Antibody mutations against a streptococcal DUF551 domain-containing protein

Target, the DUF551 domain-containing protein from Streptococcus: MKWNKLTKRTLTDEEKELYPNCDFMWDGNTPDIGERVLVFSYGEVEVDTWEDFGANGVGFENYDDEVIYWMSLPGSPVEELE

Starting antibody Fv, with heavy (HC) and light (LC) chains each numbered sequentially: VH: QVQLVQSGAEVKKPGSSVKVSCKASGGSLSFSRVSWVRQAPGQGLEWMGWIFPLADTTNYAQKFQGRVIITADESSNTAYMELNSLKSEDTAVYYCAKQTWYFTIIGPEIDIEYEVIWGQGTMVTVSS VL: DIVLTQTPLSLPVSLGDQASISCRSSQSSLQNKPRPSYHWYLQKPGQSPKLLIYKLSNRASGVPDRFSGSGSGTDFTLKISRVEAEDLGVYFCSQSYSGKTETFGAGTKLELK

The predicted pose of the binder on its target:
Amino acid sequence: MKWNKLTKRTLTDEEKELYPNCDFMWDGNTPDIGERVLVFSYGEVEVDTWEDFGANGVGFENYDDEVIYWMSLPGSPVEELE
Amino acid sequence: QVQLVQSGAEVKKPGSSVKVSCKASGGSLSFSRVSWVRQAPGQGLEWMGWIFPLADTTNYAQKFQGRVIITADESSNTAYMELNSLKSEDTAVYYCAKQTWYFTIIGPEIDIEYEVIWGQGTMVTVSS
Amino acid sequence: DIVLTQTPLSLPVSLGDQASISCRSSQSSLQNKPRPSYHWYLQKPGQSPKLLIYKLSNRASGVPDRFSGSGSGTDFTLKISRVEAEDLGVYFCSQSYSGKTETFGAGTKLELK
């Protein structure tokens, strides 16, 4: 499986207006909004969700470390229900 | 099975420094956080900081910022904690703790487990 | 700074009793991100601490099922359904963030009456 690396960057002037309660944006290949993924952050592993928090920015619910890795979860063996 | 063996007890004078080692066997430190936690006589646990050796990244408690240096040597599988400018209040047992998250993928499910292994502790006594 | 307040600080019991230990985090807002993880440790006399419960309610490997953890918001609880002699010692709650700091409560001494 492939880990995707994310790091923080400063906001653009436009992003500062969109995300007034956040002082960074994620740089790298990001998950989709609402996607649950496996997260690795400085030795800790957990399933987390990538979300849009409005004025508070875009990112994981439970991790905002300087460097974060993520990987997509495997598909369900039961065809879906979604 | 993973074991952490720490260096022996030390007696130090105020103003000096101490460096405690924590050698792991049965598992690599590289993929774990290694925390240092101290316990003064008759008191509770006080977190000092951690290192994540794979990324050579440290994080220190504010109380110890500027006095503590945590390092790791991956080739010897050993972590170190150095505390400078010792005072009598630094008299304590110093523990290392290897904090490891494991995961296993079972079909669509992820099984996640957390393990913390502690060293035996190192008594550091600071007296004049 | 985050403070974890444990209650009680001393819990005298008879063997076979139920025991309950509480911990409260001074972190006042559940809106904060990232959310903290809450854990419980046992330190038996003369020994190093040992992980009992991680992330509120998960038992660590080898921990008997008489130990259970639960919580809501910033309050969390460790319960022992039937205290055995090997359970005596000091229990510490802790709070951690990924990539951040860790904090311990002051401890609860579980001891025989």

All structures and outcomes here come from computer prediction, and none is a laboratory measurement.

Step 1. HC Arg33 hydrogen-bonds to the backbone of target Tyr42, HC Phe52 rests on target Phe40, Tyr42 and Gly43, and LC Gly99 grazes target Tyr42 and Asp65. Do HC p.Arg33Gln, HC p.Phe52Met and LC p.Gly99Tyr together enhance predicted binding? Result: No, they reduce it greatly, and the starting design remains the parent. No reliable binding position emerges. Losing a ring beside two target aromatics may matter, but any of the three could be responsible.

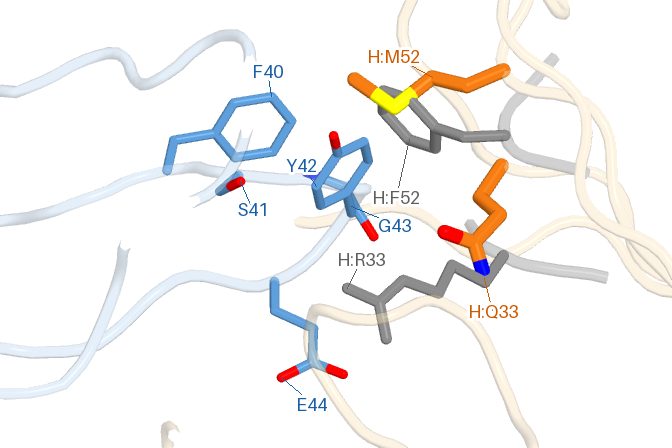
HC p.Phe52Met and p.Arg33Gln near target Phe40 through Glu44, with old side chains gray, new ones orange and target residues blue. Throughout, dashed lines are the polar contacts of just the one model drawn; a bond that most other predictions lack is treated as absent in the text.

Step 2. HC Phe52 covers target Phe40, Tyr42 and Gly43, while LC Lys100 forms a salt bridge with target Asp64. Is HC p.Phe52Ala with LC p.Lys100Ser a predicted gain-of-affinity change? Result: No, modelled affinity falls sharply, and the parent stays. The antibody cannot be placed with confidence, plausibly because these short side chains give up both a packing surface and a charge pair.

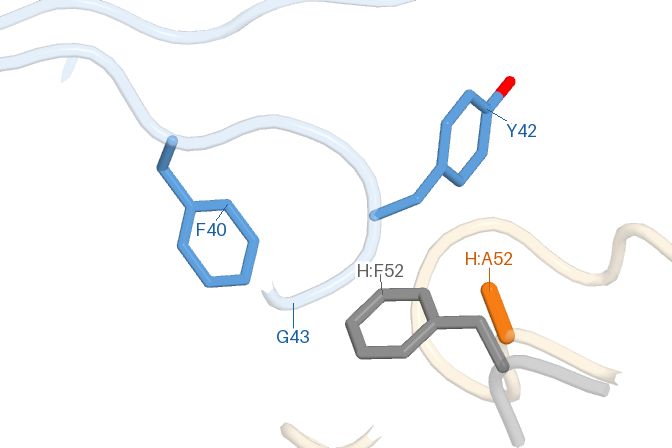
HC p.Phe52Ala overlaid on the parent's pose, with target Phe40, Tyr42 and Gly43.

Step 3. HC Phe52 sits on target Phe40, Tyr42 and Gly43, HC Phe103 on target Trp3, Leu38 and Val45, and LC Pro34 on target Asn62. Any predicted binding benefit from HC p.Phe52Trp, HC p.Phe103Tyr and LC p.Pro34Arg? Result: Yes, a clear one, and this variant becomes the parent. Trp52 additionally reaches target Ser41, Val67 and Tyr69, Tyr103 adds target Met71, and Arg34 lies against target Tyr63 and pairs with Asp65. HC Phe31 and Leu54 also engage target Phe40, although LC Ser98 loses its hydrogen bonds. Broader aromatic coverage and a complementary charge probably share the credit.

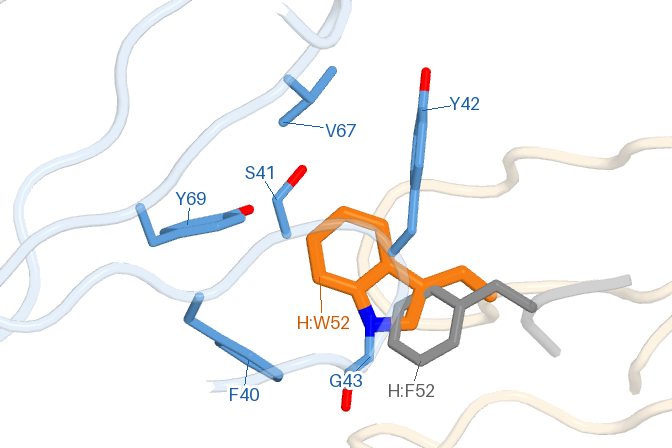
HC p.Phe52Trp with target Phe40 through Gly43, Val67 and Tyr69.

Step 4. HC Trp52 spans target Phe40 through Gly43, Val67 and Tyr69, and HC Leu54 touches target Phe40 and Tyr69. Do HC p.Trp52Phe and p.Leu54Phe enhance modelled binding? Result: No, it is essentially unaltered, so the parent is kept. Phe52 retains only target Phe40, Tyr42 and Gly43, and Phe54 only Tyr69. The smaller ring at 52 appears tolerable, at least with a second ring nearby.

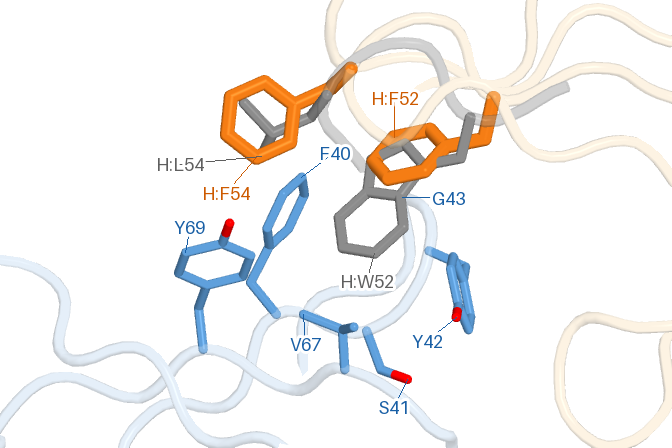
HC p.Trp52Phe and p.Leu54Phe beside target Phe40, Tyr42, Val67 and Tyr69.

Step 5. HC Trp52 covers the target patch around Phe40 and Tyr42, HC Ile105 meets target Pro74, and HC Ile112 lies along target Val45 and Glu46. Do HC p.Trp52Ile, p.Ile105Trp and p.Ile112Asn bring a computed gain of affinity? Result: No, they bring a large predicted loss and are discarded. There is no dependable pose to inspect. Branched isoleucine may be a poor substitute for a flat ring, though added bulk at 105 or polarity at 112 could also hurt.

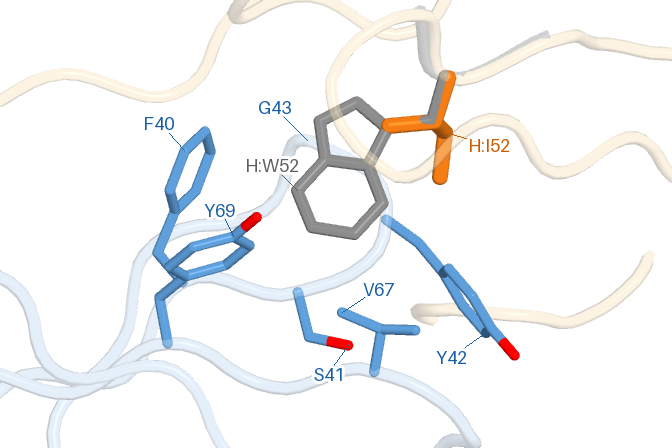
HC p.Trp52Ile superimposed on the parent's pose, near target Phe40, Tyr42 and Tyr69.

Step 6. HC Phe31 contacts target Phe40, and HC Ala55 contacts target Val67. Any expected binding benefit from HC p.Phe31Leu and p.Ala55Glu? Result: Yes, a large predicted benefit, and both are carried forward. Leu31 still meets target Phe40. Glu55 keeps target Val67, packs against and hydrogen-bonds to Tyr69, and forms a salt bridge with Lys5. Its reach to a positive spot on this acidic target is the likelier explanation, although neither mutation is tested alone.

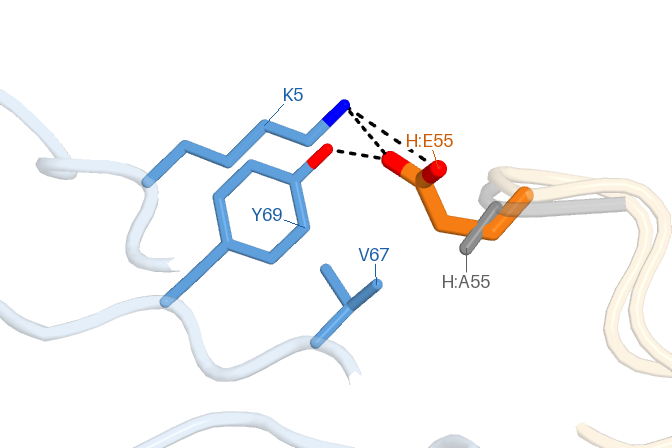
HC p.Ala55Glu with target Lys5, Val67 and Tyr69.

Step 7. HC Tyr102, LC Arg35 and LC Ser37 have no persistent contact with the target. Do HC p.Tyr102Phe, LC p.Arg35Lys and LC p.Ser37Lys enhance predicted binding? Result: No, it stays about level, and the parent stands. Lys37 pairs with target Glu44 and hydrogen-bonds to Tyr63, while the other two remain unengaged. The cost of stripping water from the charged groups may offset the new bonds.

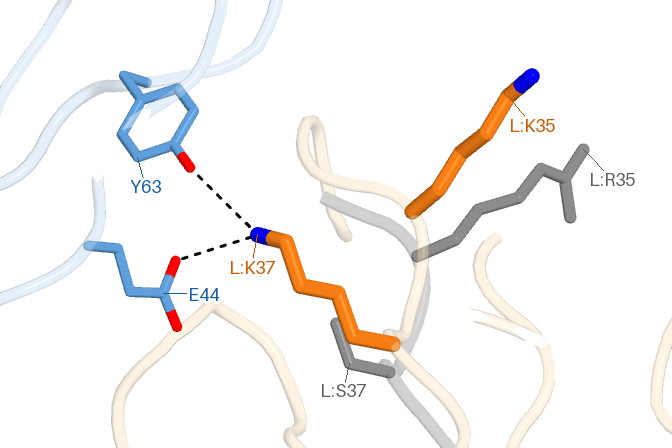
LC p.Ser37Lys and p.Arg35Lys with target Glu44 and Tyr63.

Step 8. HC Thr57 leans on target Tyr42, HC Pro108 brushes target Pro77, LC Ser98 brushes target Asp65, and HC Glu113 makes no lasting contact. Is the set of HC p.Thr57Val, HC p.Pro108Gly, HC p.Glu113Lys and LC p.Ser98Asp a predicted gain-of-affinity change? Result: Yes, modelled affinity improves, giving a new parent. Val57 stays on target Tyr42, and the other three make no steady contact. HC Ile110 gains target Pro74 as HC Tyr103 loses target Trp3. Replacing a hydroxyl with a methyl may suit the Tyr42 ring, but the contacts do not settle the cause.

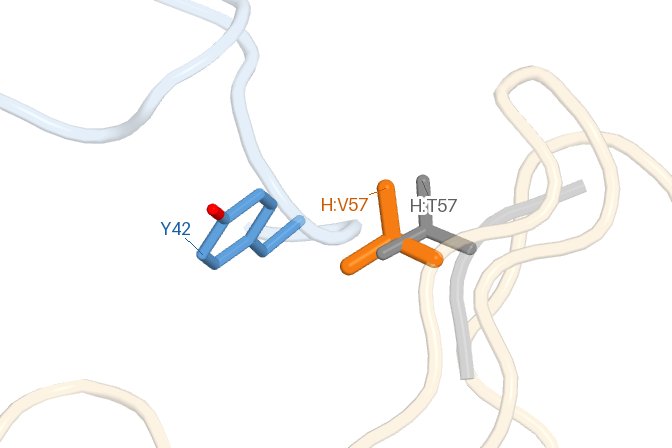
HC p.Thr57Val beside target Tyr42.

Step 9. HC Trp52 and Val57 both touch target Tyr42, HC Tyr103 covers target Leu38, Val45 and Met71, and LC Arg34 bridges target Glu44 and Asp65. Any predicted binding benefit from HC p.Trp52Tyr, HC p.Val57Ile, HC p.Tyr103Ser and LC p.Arg34Lys? Result: None. The set is a severe liability in the model and is dropped. No convincing complex forms. Serine at 103 is the most drastic change and would leave a hydrophobic patch uncovered, but the milder swaps cannot be cleared.

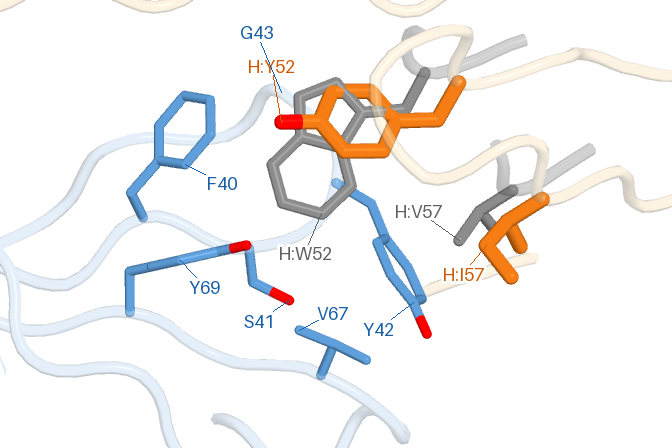
HC p.Trp52Tyr and p.Val57Ile near target Phe40, Tyr42 and Tyr69.

Step 10. In the current parent, HC Tyr102 skims target Val45, LC Arg35 skims target Asn62, and LC Ser37 has no stable partner. Do HC p.Tyr102Phe, LC p.Arg35Lys and LC p.Ser37Lys enhance computed binding in this background? Result: No, it is practically unaltered, and the parent is retained. Lys37 again bonds to target Glu44 and Tyr63. LC Arg34 already engages both, so a second positive residue may be redundant.

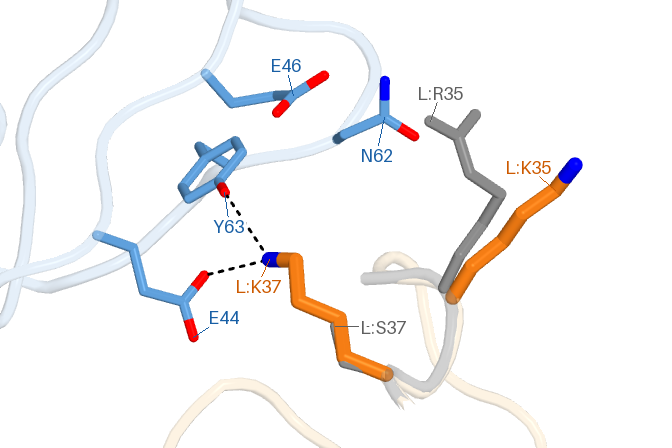
LC p.Ser37Lys and p.Arg35Lys with target Glu44, Glu46, Asn62 and Tyr63.

Step 11. HC Tyr102 lightly touches target Val45, HC Ile110 packs against target Leu38, Val47 and Pro74, and LC Leu30 has no steady contact. Do HC p.Tyr102Phe, HC p.Ile110Val and LC p.Leu30Pro yield a predicted gain of affinity? Result: Yes, modelled affinity improves, and all three enter the parent. Phe102 still only grazes the target, Val110 keeps just target Val47, and Pro30 stays unengaged. However, LC Lys33 gains a hydrogen bond from its backbone to target Asp64. Proline may steady that loop, though its role is not isolated.

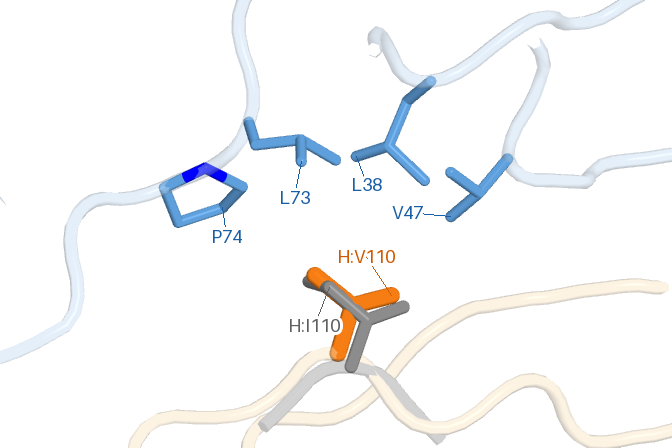
HC p.Ile110Val with target Leu38, Val47, Leu73 and Pro74.

Step 12. HC Leu31 rests on target Phe40, and LC Arg34 lies against target Tyr63 while pairing with Glu44 and Asp65. Any modelled binding benefit from HC p.Leu31Asp and LC p.Arg34Tyr? Result: None. They are a major predicted liability, and the parent stays. Asp31 scarcely reaches target Phe40, Tyr34 holds no contact, and LC Lys33 loses its hydrogen bonds. The likely trouble is twofold: a carboxylate suits a hydrophobic ring poorly, and tyrosine cannot supply salt bridges.

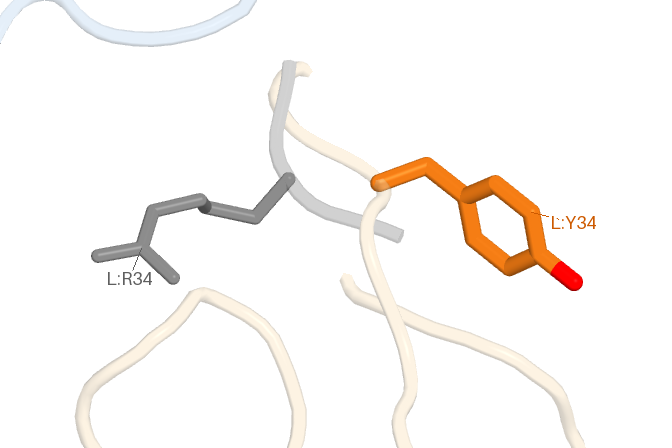
LC p.Arg34Tyr, with the parent overlaid on the new pose and no target residue near enough to draw.

Step 13. HC Arg33 bonds to the backbone of target Tyr42 and pairs with Glu44, while HC Tyr103 covers target Leu38, Val45, Met71 and Pro74. Do HC p.Arg33Glu and p.Tyr103Lys enhance predicted binding? Result: No, they reduce it drastically and are set aside. The pose becomes uncertain. Presumably Glu33 repels target Glu44, Lys103 puts a charge on a nonpolar surface, or both.

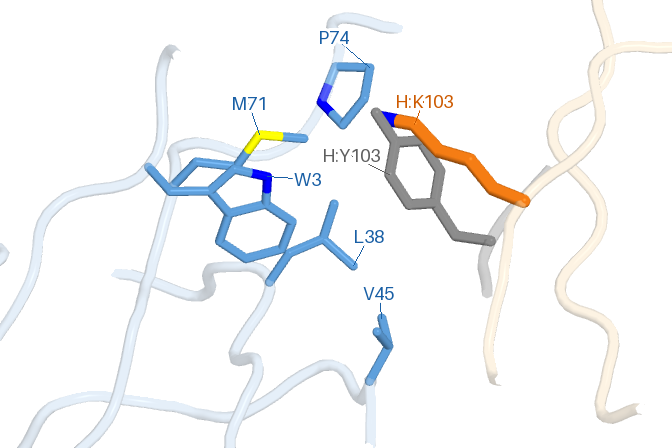
HC p.Tyr103Lys laid onto the parent's pose, with target Trp3, Leu38, Val45, Met71 and Pro74.

Step 14. HC Arg33 engages target Tyr42 and Glu44, HC Tyr103 spans target Leu38, Val45, Met71 and Pro74, and HC Ile105 also touches that proline. Are HC p.Arg33Gln, p.Tyr103Phe and p.Ile105Asn jointly a computed gain-of-affinity change? Result: No, predicted affinity drops steeply, leaving the parent in place. Gln33 preserves the backbone hydrogen bond but not the salt bridge, Phe103 keeps only target Leu38 and Val45, and Asn105 disengages. The lost charge pair and thinner hydrophobic packing may both contribute.

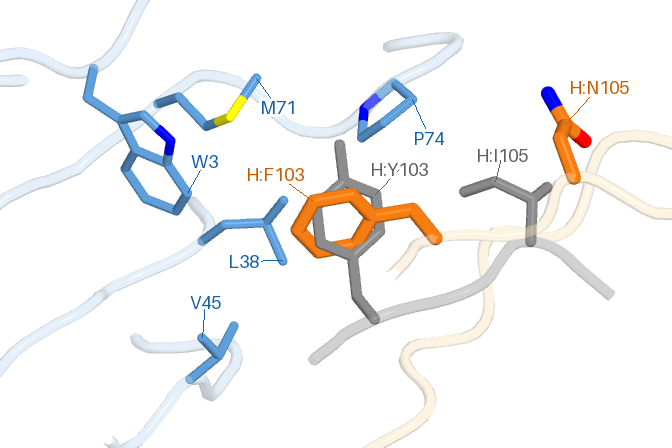
HC p.Tyr103Phe and p.Ile105Asn near target Leu38, Val45, Met71 and Pro74.

Step 15. HC Trp52 covers target Phe40 through Gly43 and Tyr69, HC Glu55 engages target Lys5, Val67 and Tyr69, and LC Asn32 grazes target Asp64. Any predicted binding benefit from HC p.Trp52Phe, HC p.Glu55Asp and LC p.Asn32Ser? Result: None. The trio is a serious modelled liability and is not kept. Phe52 loses target Ser41 and Tyr69, Asp55 loses the Lys5 salt bridge, and Ser32 makes no steady contact. LC Lys33 also loses its bond to target Asp64. Since Phe52 is tolerated in step 4, aspartate's shorter reach is a reasonable, unproven suspect.

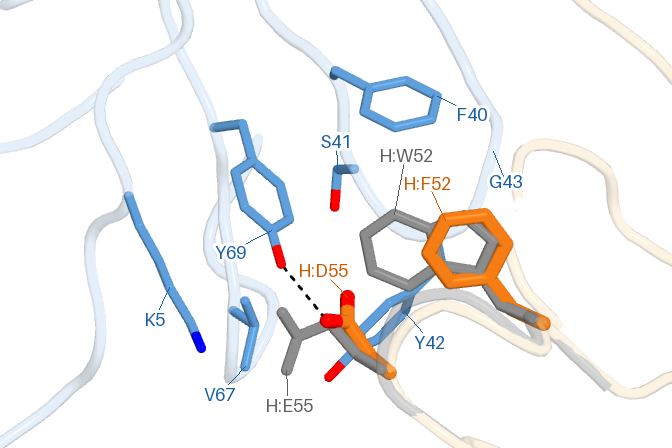
HC p.Trp52Phe and p.Glu55Asp with target Lys5, Phe40, Tyr42, Val67 and Tyr69.

Step 16. LC Lys33 hydrogen-bonds to target Asp64 and the Phe60 backbone, LC Arg34 bridges target Glu44 and Asp65, and LC Gly99 brushes target Tyr42 and Glu44. Do LC p.Lys33Ile, p.Arg34Ser and p.Gly99His enhance modelled binding? Result: No, they reduce it, and the parent is unchanged. Ile33 only skims target Asn62, and Ser34 lets go. His99 packs against target Glu44 and Tyr63, apparently too little to replace two positive side chains at an acidic loop.

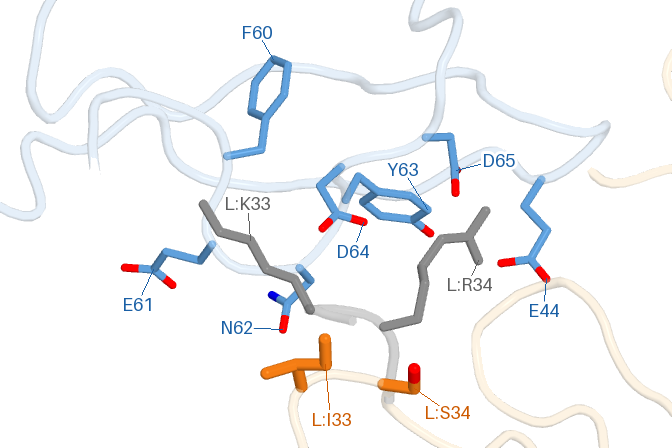
LC p.Lys33Ile and p.Arg34Ser beside target Glu44 and Phe60 through Asp65.

Step 17. HC Trp101 lies on target Glu44 and Val45, HC Gly108 has no regular contact, and LC Lys33 holds target Phe60, Asn62 and Asp64. Do HC p.Trp101Phe, HC p.Gly108Arg and LC p.Lys33Gly produce an expected gain of affinity? Result: No, predicted affinity declines, and the parent is kept. Phe101 keeps both partners, Arg108 makes only glancing contacts, and Gly33 loses both hydrogen bonds. As in step 16, removing the lysine probably loosens the hold on this target loop.

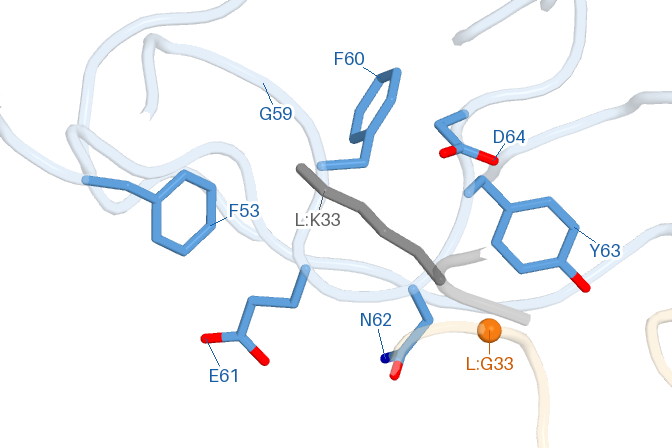
LC p.Lys33Gly with target Phe53 and Gly59 through Asp64.

The best design overall comes from step 11 and includes the mutations of steps 3, 6 and 8. Its modelled interface is confident, and its predicted binding is far better than the starting design's.

Best design: VH: QVQLVQSGAEVKKPGSSVKVSCKASGGSLSLSRVSWVRQAPGQGLEWMGWIWPLEDVTNYAQKFQGRVIITADESSNTAYMELNSLKSEDTAVYYCAKQTWFYTIIGGEVDIKYEVIWGQGTMVTVSS VL: DIVLTQTPLSLPVSLGDQASISCRSSQSSPQNKRRPSYHWYLQKPGQSPKLLIYKLSNRASGVPDRFSGSGSGTDFTLKISRVEAEDLGVYFCSQSYDGKTETFGAGTKLELK

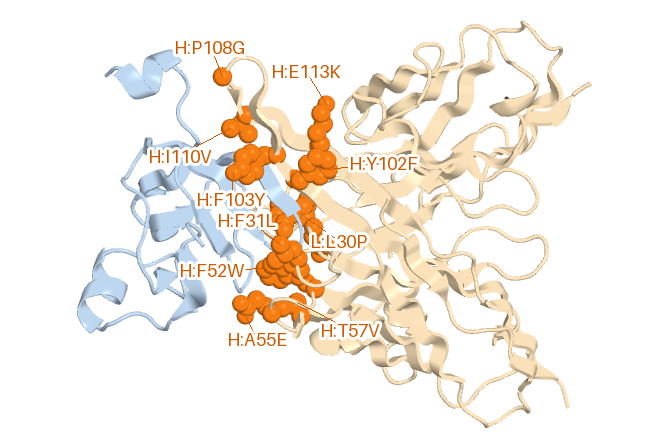
The whole final complex, with the target pale blue, the antibody pale orange and side chains that differ from the start as orange spheres.

For this target, the predictions favor hydrophobic cover on two patches, flanked by matching charges. Around target Phe40, Tyr42 and Tyr69, they favor tryptophan at HC 52, with phenylalanine tolerated in some backgrounds, supported by HC Trp50 and nonpolar residues at HC 31, 54 and 57. Around target Leu38, Val45, Val47, Met71 and Pro74, they favor tyrosine at HC 103, alongside HC Trp101 and aliphatic residues at HC 105, 110 and 112. Target Glu44 and the loop from Phe60 to Asp65 suit long positive side chains at HC 33, LC 33 and LC 34, while target Lys5 suits glutamate at HC 55.

The predictions argue against non-aromatic residues at HC 52 or 103, charges on the hydrophobic patches, removing those positive side chains and shortening HC Glu55. An extra lysine at LC 37 brings no evident gain. Because every step combines mutations, each single-position preference remains an inference.